Editing a nanobody against a ThiamineS protein

The target is the ThiamineS protein from Hirschia, possibly just one domain of it.

Target sequence: MTTILFFGKISDVIGSQITYKFSDSSLNVGQLRSQLSTIHECPELNDLTIRVSVNDELVAETDMVKPIDTIAFLSPFSGG

Starting nanobody, numbered sequentially along the chain: QVQLQESGGGSVQAGGSLTLSCAASGYTDSIYLMGWFRQAPGKENEGVAAILLRIGWATYADSVKGRFTISRDNAKDTVYLRMNSLKPEDTAIYYCASANHFKFTADAVDYWGQGTQVTVSS

Predicted starting complex, target first:
């Protein structure tokens, strides 16, 4: 089980963190985004202005992720 | 434990600029994010800007986008809020805040500064 973190507006929809069970050893960021969007009924997550960090580095959609990685989805926080 | 020290507040005419600083001390390696909240008289705390210290990714409230810039100097454990094109509506006490986690709401902040007054006169 892997903890995935959510910052900003998206956390109002999906929460500030979730647990996720990786079922595929060849998962990239784009696939993870799509799976989380479906599983948590959160189509907002498919907005690519929501950036992703892996182990404290901003990553591309084609970069691979592993269960041991620290993964975060980064959205702007809600306006005032 | 972490201590936060703000500086740089003051009075300025509308359209002017100020830069706030917040220096962190203590167990600063534990800090995930730093940022600024503000409270105007009779209003609730609102988030202004936040920065993730390790990656430098920053975010802003809609009311300040394009006018305010948050930045970091990790060598000094300090963040800055450069405030341009100030409006009377920006008048508030500005609080530096830090969190050892990934949540930036007033009720989830781990450490607060003492606050610094910013007054923008028309």
């Amino acid at each position: 089980m892997t903890t995935i973190l959510f910052f900003g507006k998206i956390s109002d929809v999906i929460g500030s963190q979730i647990t996720y069970k990786f079922s595929d050893s060849s998962l990239n960021v784009g696939q993870l985004r799509s799976q989380l969007s479906t599983i948590h009924e959160c189509p907002e997550l498919n907005d690519l202005t929501i950036r992703v960090s892996v182990n404290d580095e901003l990553v591309a959609e084609t970069d691979m992720v592993k269960p041991i990685d620290t993964i975060a989805f980064l959205s702007p926080f809600s306006g005032g | 434990q972490v201590q936060l020290q703000e500086s740089g507040g003051g009075s300025v005419q509308a359209g002017g600029s100020l830069t706030l600083s917040c220096a962190a001390s203590g167990y600063t390696d534990s800090i995930y994010l730093m940022g600024w909240f503000r409270q105007a008289p009779g209003k609730e705390n609102e988030g202004v800007a936040a920065i993730l210290l390790r990656i430098g990714w920053a975010t802003y409230a809609d009311s300040v986008k394009g006018r305010f810039t948050i930045s970091r100097d990790n060598a000094k454990d300090t963040v800055y809020l450069r405030m341009n094109s100030l409006k009377p509506e920006d008048t508030a006490i500005y609080y530096c805040a830090s969190a050892n986690h990934f949540k930036f709401t007033a009720d989830a902040v781990d450490y607060w500064g003492q606050g610094t007054q910013v007054t923008v006169s028309s």

All structures and outcomes here come from comparing computed predictions of the interface, and none is measured.

The first step pairs L52Y in the binder's CDR2 loop with F104M in CDR3. Following these edits, the complex shows impaired predicted binding relative to the starting design. L52 originally rests against the target's L74, while F104 only grazes the target's F7. The variant cannot be placed reliably on the target, so there are no new contacts to read, and neither edit can be blamed alone. The starting design remains the current lead.

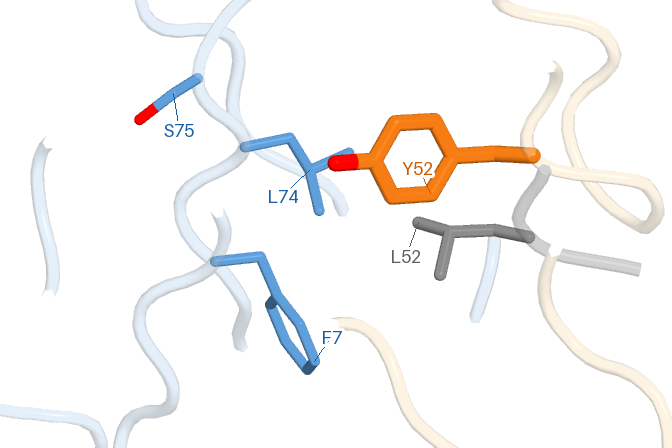
L52Y is shown near target F7, L74 and S75, with the old side chain in gray, the new one in orange and target residues in blue. The close-ups each come from a single predicted structure, whose polar contacts are dashed; a bond that most other predictions lack is treated as absent in the text.

Once I55D is made in CDR2, the binder is expected to grip the target more loosely than the current lead does. I55 lies against the target's D56 and L74. The variant's position is uncertain, but aspartate would put a negative charge beside another aspartate and take a nonpolar surface away from the leucine, which plausibly explains the loss. I55 stays.

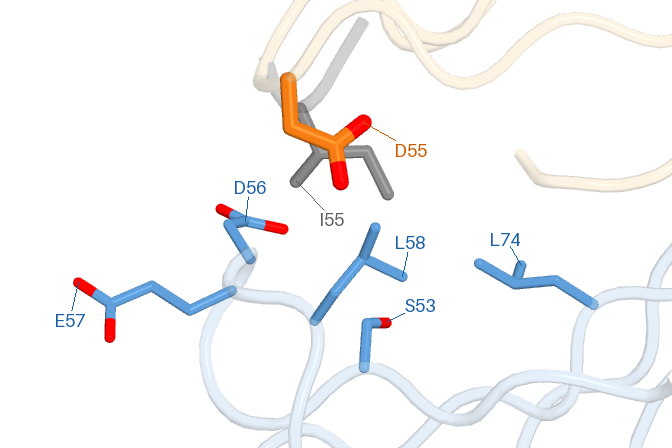
I55D is overlaid on the earlier design's pose, with target S53, D56, L58 and L74.

Predicted engagement of the target by the L52V and I55V variant intensifies. Both CDR2 side chains become smaller while staying hydrophobic. Position 52 moves its contact from the target's L74 to F7, and position 55 keeps D56 while trading L74 for S53 and L58. The shorter pair may let the loop settle differently, although their separate contributions are unknown. This variant becomes the current lead.

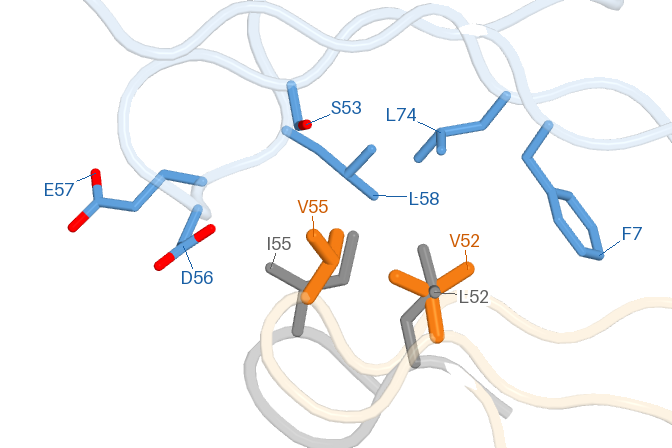
L52V and I55V appear with target F7, S53, D56, L58 and L74.

Following Y32F in CDR1, the complex shows severely impaired predicted binding. The edit removes only a hydroxyl group, from a residue with no consistent target contact, yet the variant has no dependable placement. The contacts do not explain this result. Y32 is kept, a reminder that a residue can matter without visibly touching the target.

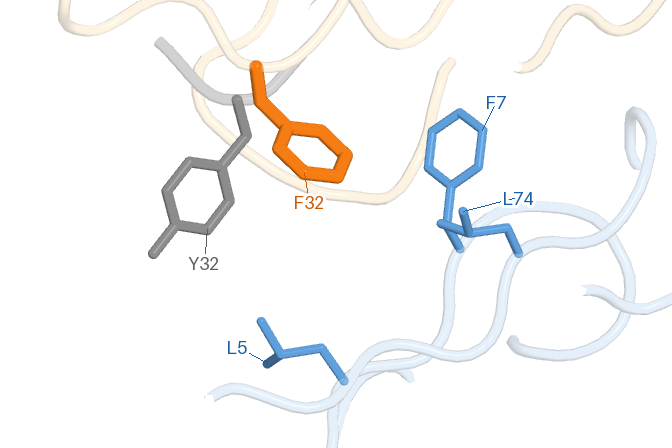
Y32F is drawn with target L5, F7 and L74.

Once L33N is made in CDR1, the binder is predicted to hold the target far more loosely than the current lead does. L33 sits against the ring of the target's F7, and with asparagine the arrangement of the complex becomes uncertain. Asparagine is close to leucine in size, so polarity is the likelier problem: an amide gives up hydrogen bonds to water and gets little back from a phenyl ring. The edit is dropped.

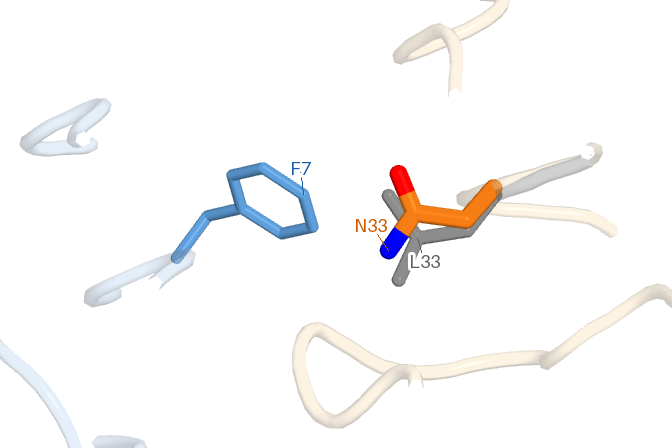
L33N is overlaid on the earlier design's pose beside target F7.

Modelled engagement by the F102V variant persists essentially unchanged. In CDR3, F102 spreads across the target's L5, F6, F7, A72 and L74. Valine keeps L5, F6 and F7, loses A72 and L74, and reaches S16, which the binder's K103 now touches too. The large ring therefore seems dispensable, perhaps because the new contacts offset those lost. With no clear gain, the current lead keeps F102.

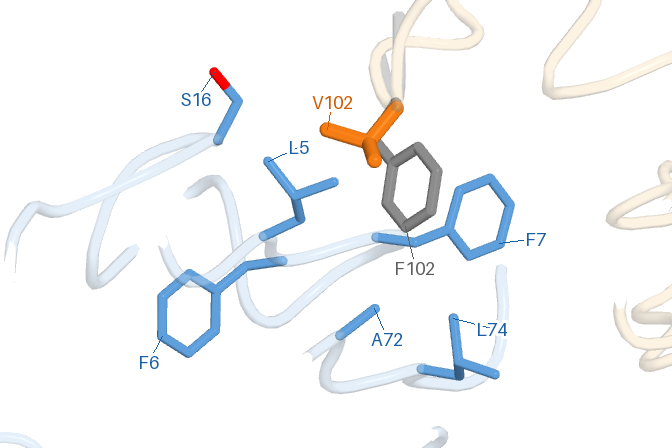
F102V is shown among target L5, F6, F7, S16, A72 and L74.

Following W57I in CDR2, predicted binding is heavily impaired. W57 covers a broad patch of the target made of F7, L58, L74, S75 and P76. No trustworthy arrangement emerges for the variant. Isoleucine is hydrophobic too, but it probably cannot span the surface that the flat indole ring covers, and W57 is retained.

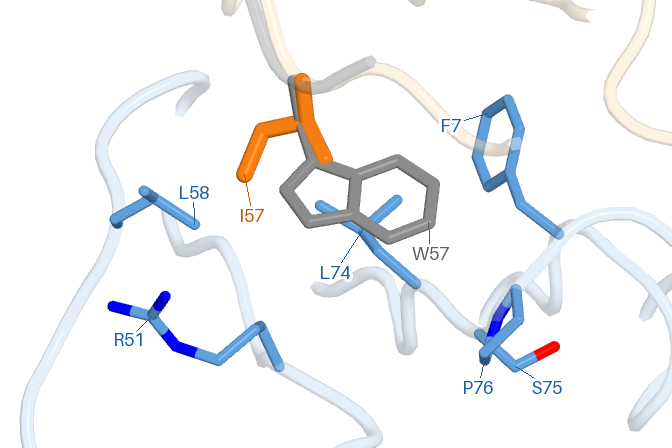
W57I appears with target F7, R51, L58, L74, S75 and P76.

Once F102W is made, the binder is expected to grip less tightly than the current lead does. Tryptophan enlarges the CDR3 side chain that meets the target's L5, F6, F7, A72 and L74, and the model can no longer place the binder with certainty. Since valine is tolerated here, the site may simply lack room for a larger ring. The edit is discarded.

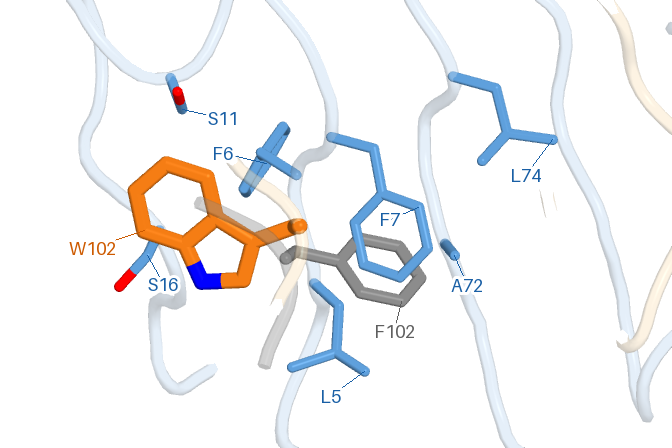
F102W is drawn with target L5, F6, F7, S11, A72 and L74.

Predicted engagement by the W57V variant wanes sharply. Valine offers even less surface than isoleucine to the target patch around L74, S75 and P76, and again the binding geometry is unresolved. Together, these substitutions suggest that position 57 needs breadth or aromatic character as well as hydrophobicity. The current lead keeps its tryptophan.

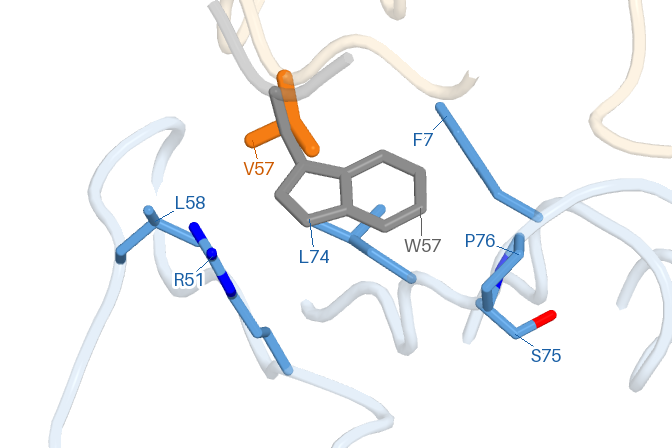
W57V is shown near target F7, L58, L74, S75 and P76.

Following R54T in CDR2 together with F102M in CDR3, the complex shows impaired predicted binding. R54 lies against the target's D56, with which it forms a salt bridge in the starting design, and threonine removes that positive charge. Methionine replaces the ring beside the target's L5, F6 and F7 with a flexible chain. The variant has no reliable placement and either edit could be responsible, so neither is carried forward.

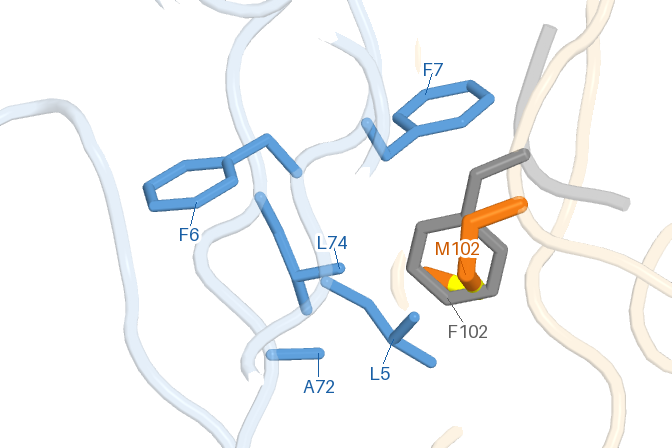
F102M appears with target L5, F6, F7, A72 and L74.

Once F102T is made, the binder is predicted to grip the target far more tightly than the current lead does. Threonine gives up the target's L5, A72 and L74 but stays against F6 and F7. It hydrogen bonds to the backbone of F6 and to S16, while its own backbone bonds to that of the target's G8. Valine has nearly the same shape and brings no gain, so the hydroxyl is the likely difference.

The rest of the interface shifts as well. The binder's K103 gains a salt bridge to the target's D12, Y32 reaches F7, and V52 picks up L74, while the binder's W57 and T59 lose touch with F7. The benefit may thus reflect a wider reseating of the loops. F102T joins the current lead.

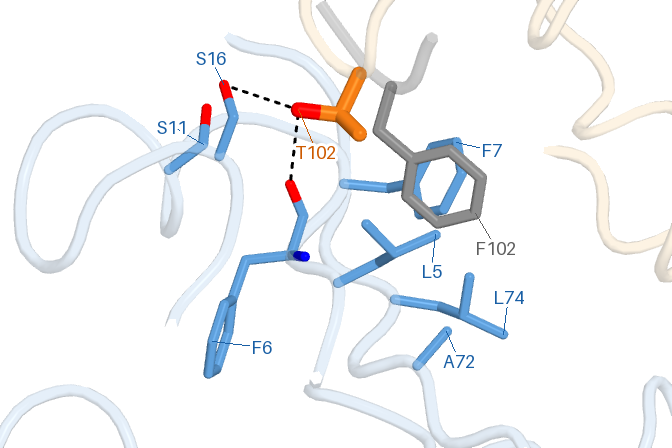
F102T is shown among target L5, F6, F7, S11, S16, A72 and L74.

Modelled engagement by the V55Y variant falls off steeply. In CDR2, V55 fits against the target's S53, D56 and L58. With tyrosine there is no credible placement to inspect, but a long, rigid ring probably crowds a site that accommodates valine or isoleucine. V55 stays.

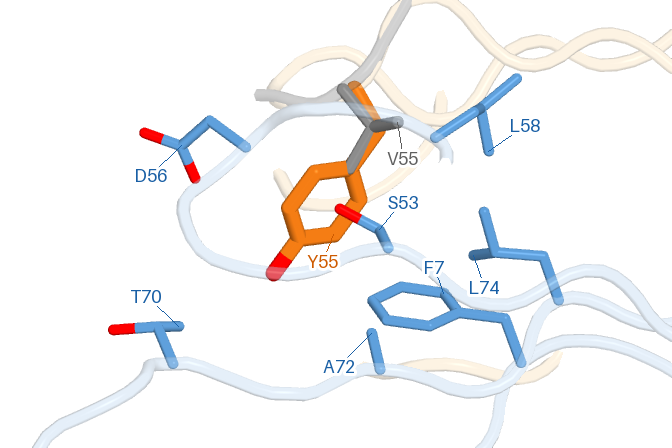
V55Y is drawn with target S53, D56, L58, A72 and L74.

Following K103R in CDR3, predicted binding is about the same. Lysine touches the target's S11 and forms a salt bridge with D12. Arginine preserves the bridge, though the S11 contact disappears, as does the hydrogen bond from the binder's T102 to the target's S16. Either positive side chain seems able to serve here, and the current lead keeps lysine.

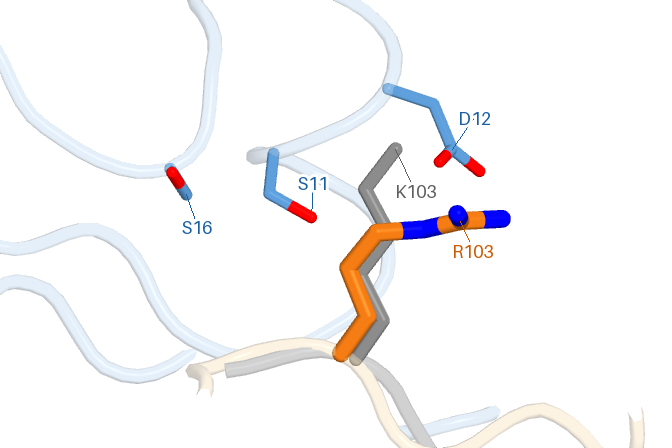
K103R appears with target S11, D12 and S16.

Once V52Y is made in CDR2, the binder is expected to grip about as tightly as the current lead does. Tyrosine keeps valine's contacts with the target's F7 and L74 and adds a hydrogen bond to the S75 backbone. The binder's V55, W57 and A61 newly reach the target's L74, R51 and F77, respectively, but T102 loses its bond to S16. Added contacts evidently need not bring a net gain, and V52 stays. Tyrosine's acceptance here also suggests that the first step's loss comes from F104M or from the different surrounding residues.

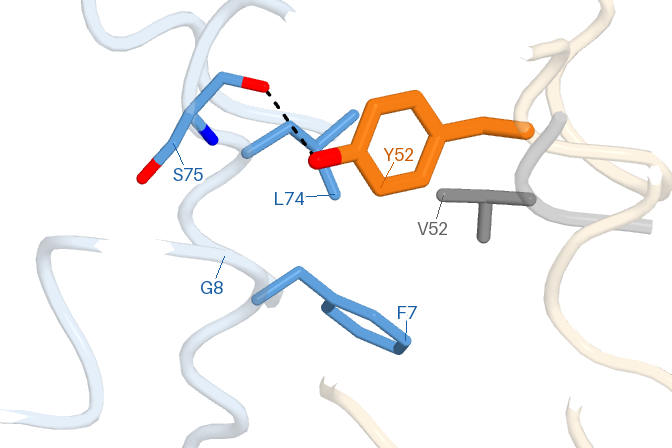
V52Y is shown near target F7, G8, L74 and S75.

Predicted engagement by the variant carrying K103Y and F104W, both in CDR3, wanes. Y103 merely brushes the target's S11 and has no salt bridge to D12, while W104 meets the target's F77 as F104 does. The bond from the binder's T102 to S16 also goes, but it is lost in the neutral K103R and V52Y steps too. The missing charge pair is therefore the likelier cause, although the bulkier W104 may contribute. Both edits are dropped.

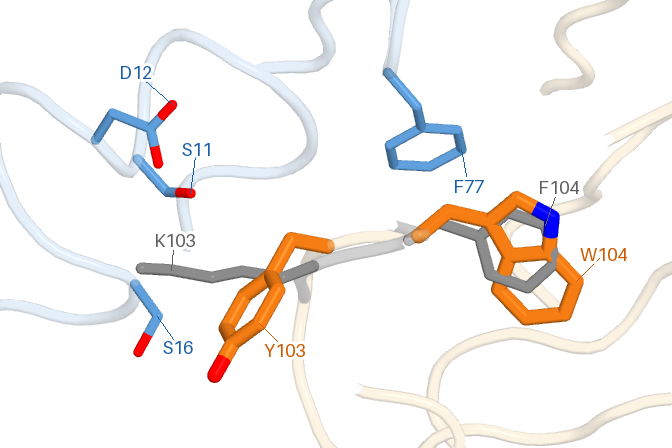
K103Y and F104W are drawn with target S11, D12, S16 and F77.

Following T59S in CDR2, the complex shows improved predicted binding. In the current lead, T59 leans on the target's P76 and F77. Serine stays against F77 and hydrogen bonds to its backbone, recovering a bond that threonine makes in the starting design. Removing the methyl group may let the hydroxyl take a better angle in this shifted interface. The edit is carried forward.

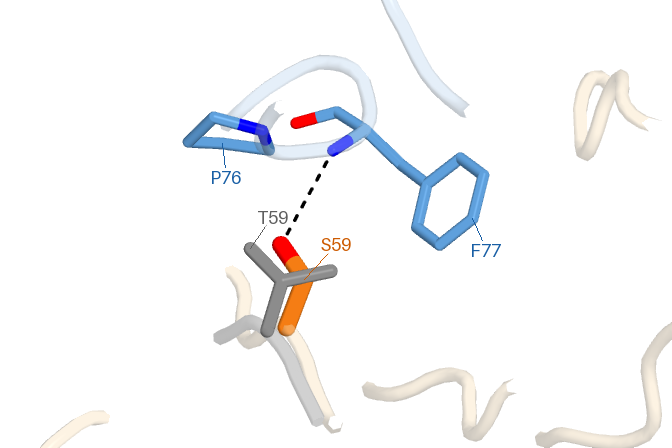
T59S appears beside target P76 and F77.

Once V55G in CDR2 and K103G in CDR3 are made, the binder is predicted to grip much more loosely than the current lead does. These edits remove the side chain that meets the target's S53, D56 and L58 and the one that hydrogen bonds to S11 and pairs with D12. Glycine may also make both loops more flexible. The variant's placement is uncertain and the effects cannot be separated. Neither edit is kept.

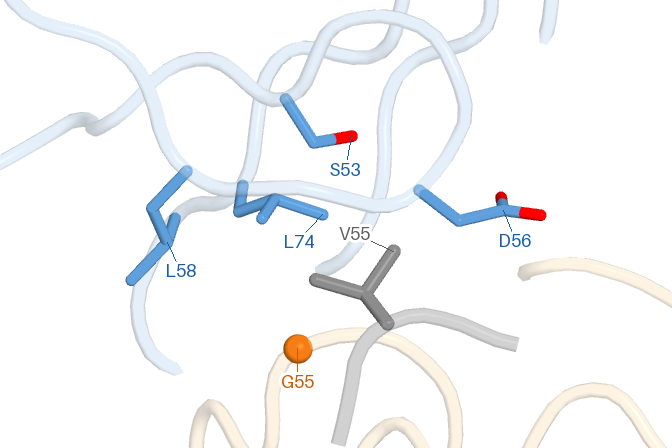
V55G is shown near target S53, D56, L58 and L74.

Modelled engagement by the L33V variant intensifies. In CDR1, valine touches the target's F7 and F77, just as leucine does in the current lead, so the contacts alone do not explain the gain. A shorter side chain may fit more comfortably against these rings while retaining the nonpolar character that asparagine lacks. The edit is kept.

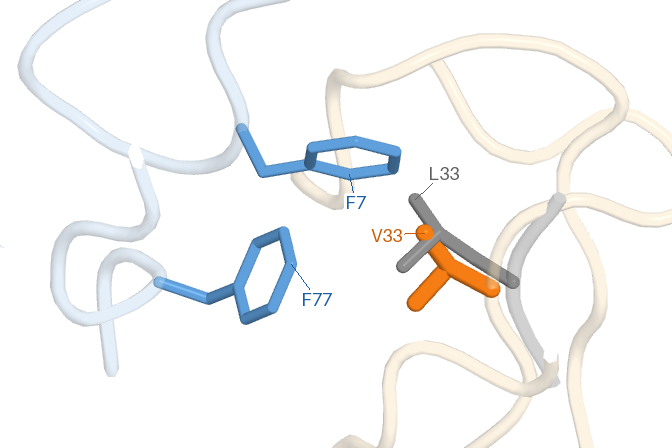
L33V is drawn with target F7 and F77.

The best design overall carries L33V, L52V, I55V, T59S and F102T. It has a confidently modelled interface and is predicted to bind far better than the starting nanobody.

Its sequence is: QVQLQESGGGSVQAGGSLTLSCAASGYTDSIYVMGWFRQAPGKENEGVAAIVLRVGWASYADSVKGRFTISRDNAKDTVYLRMNSLKPEDTAIYYCASANHTKFTADAVDYWGQGTQVTVSS

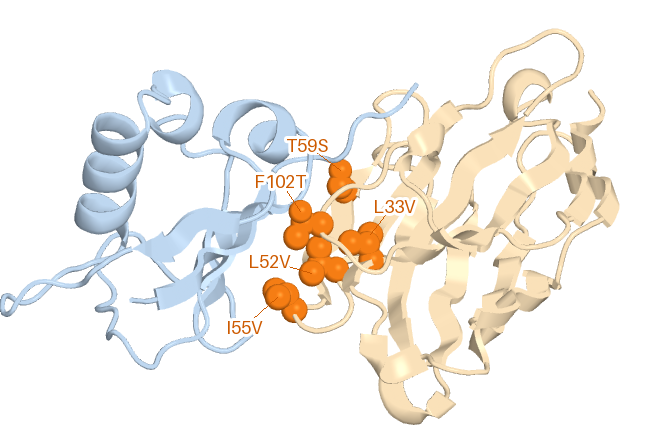
The whole final complex shows the target in pale blue, the binder in pale orange and the side chains that differ from the start as orange spheres.

The predictions favor a binder that covers the target's F7, L74 and F77 with well-fitted nonpolar side chains. Valine suits binder positions 33 and 52, though 52 also accepts tyrosine. Position 57 favors a broad tryptophan across the target's L58 and L74 through F77, and position 55 a compact hydrophobic residue against S53, D56 and L58. The binder's Y32, which ends up against F7, is best left as tyrosine, and A50 and F104 help cover F77.

Around this core, the predictions favor small hydroxyl side chains that reach the target's backbone: threonine at binder position 102 for F6, and serine at 59 for F77. Backbone bonds from the binder's T102 and framework G47 to the target's G8 and G79 accompany them. Lysine or arginine at 103 complements the target's D12, and R54 pairs with D56, although neither charge is removed in isolation. The changes to avoid, by these predictions, are a polar amide at 33, loss of the hydroxyl at 32, an acid or large ring at 55, a smaller aliphatic residue at 57, and tryptophan at 102.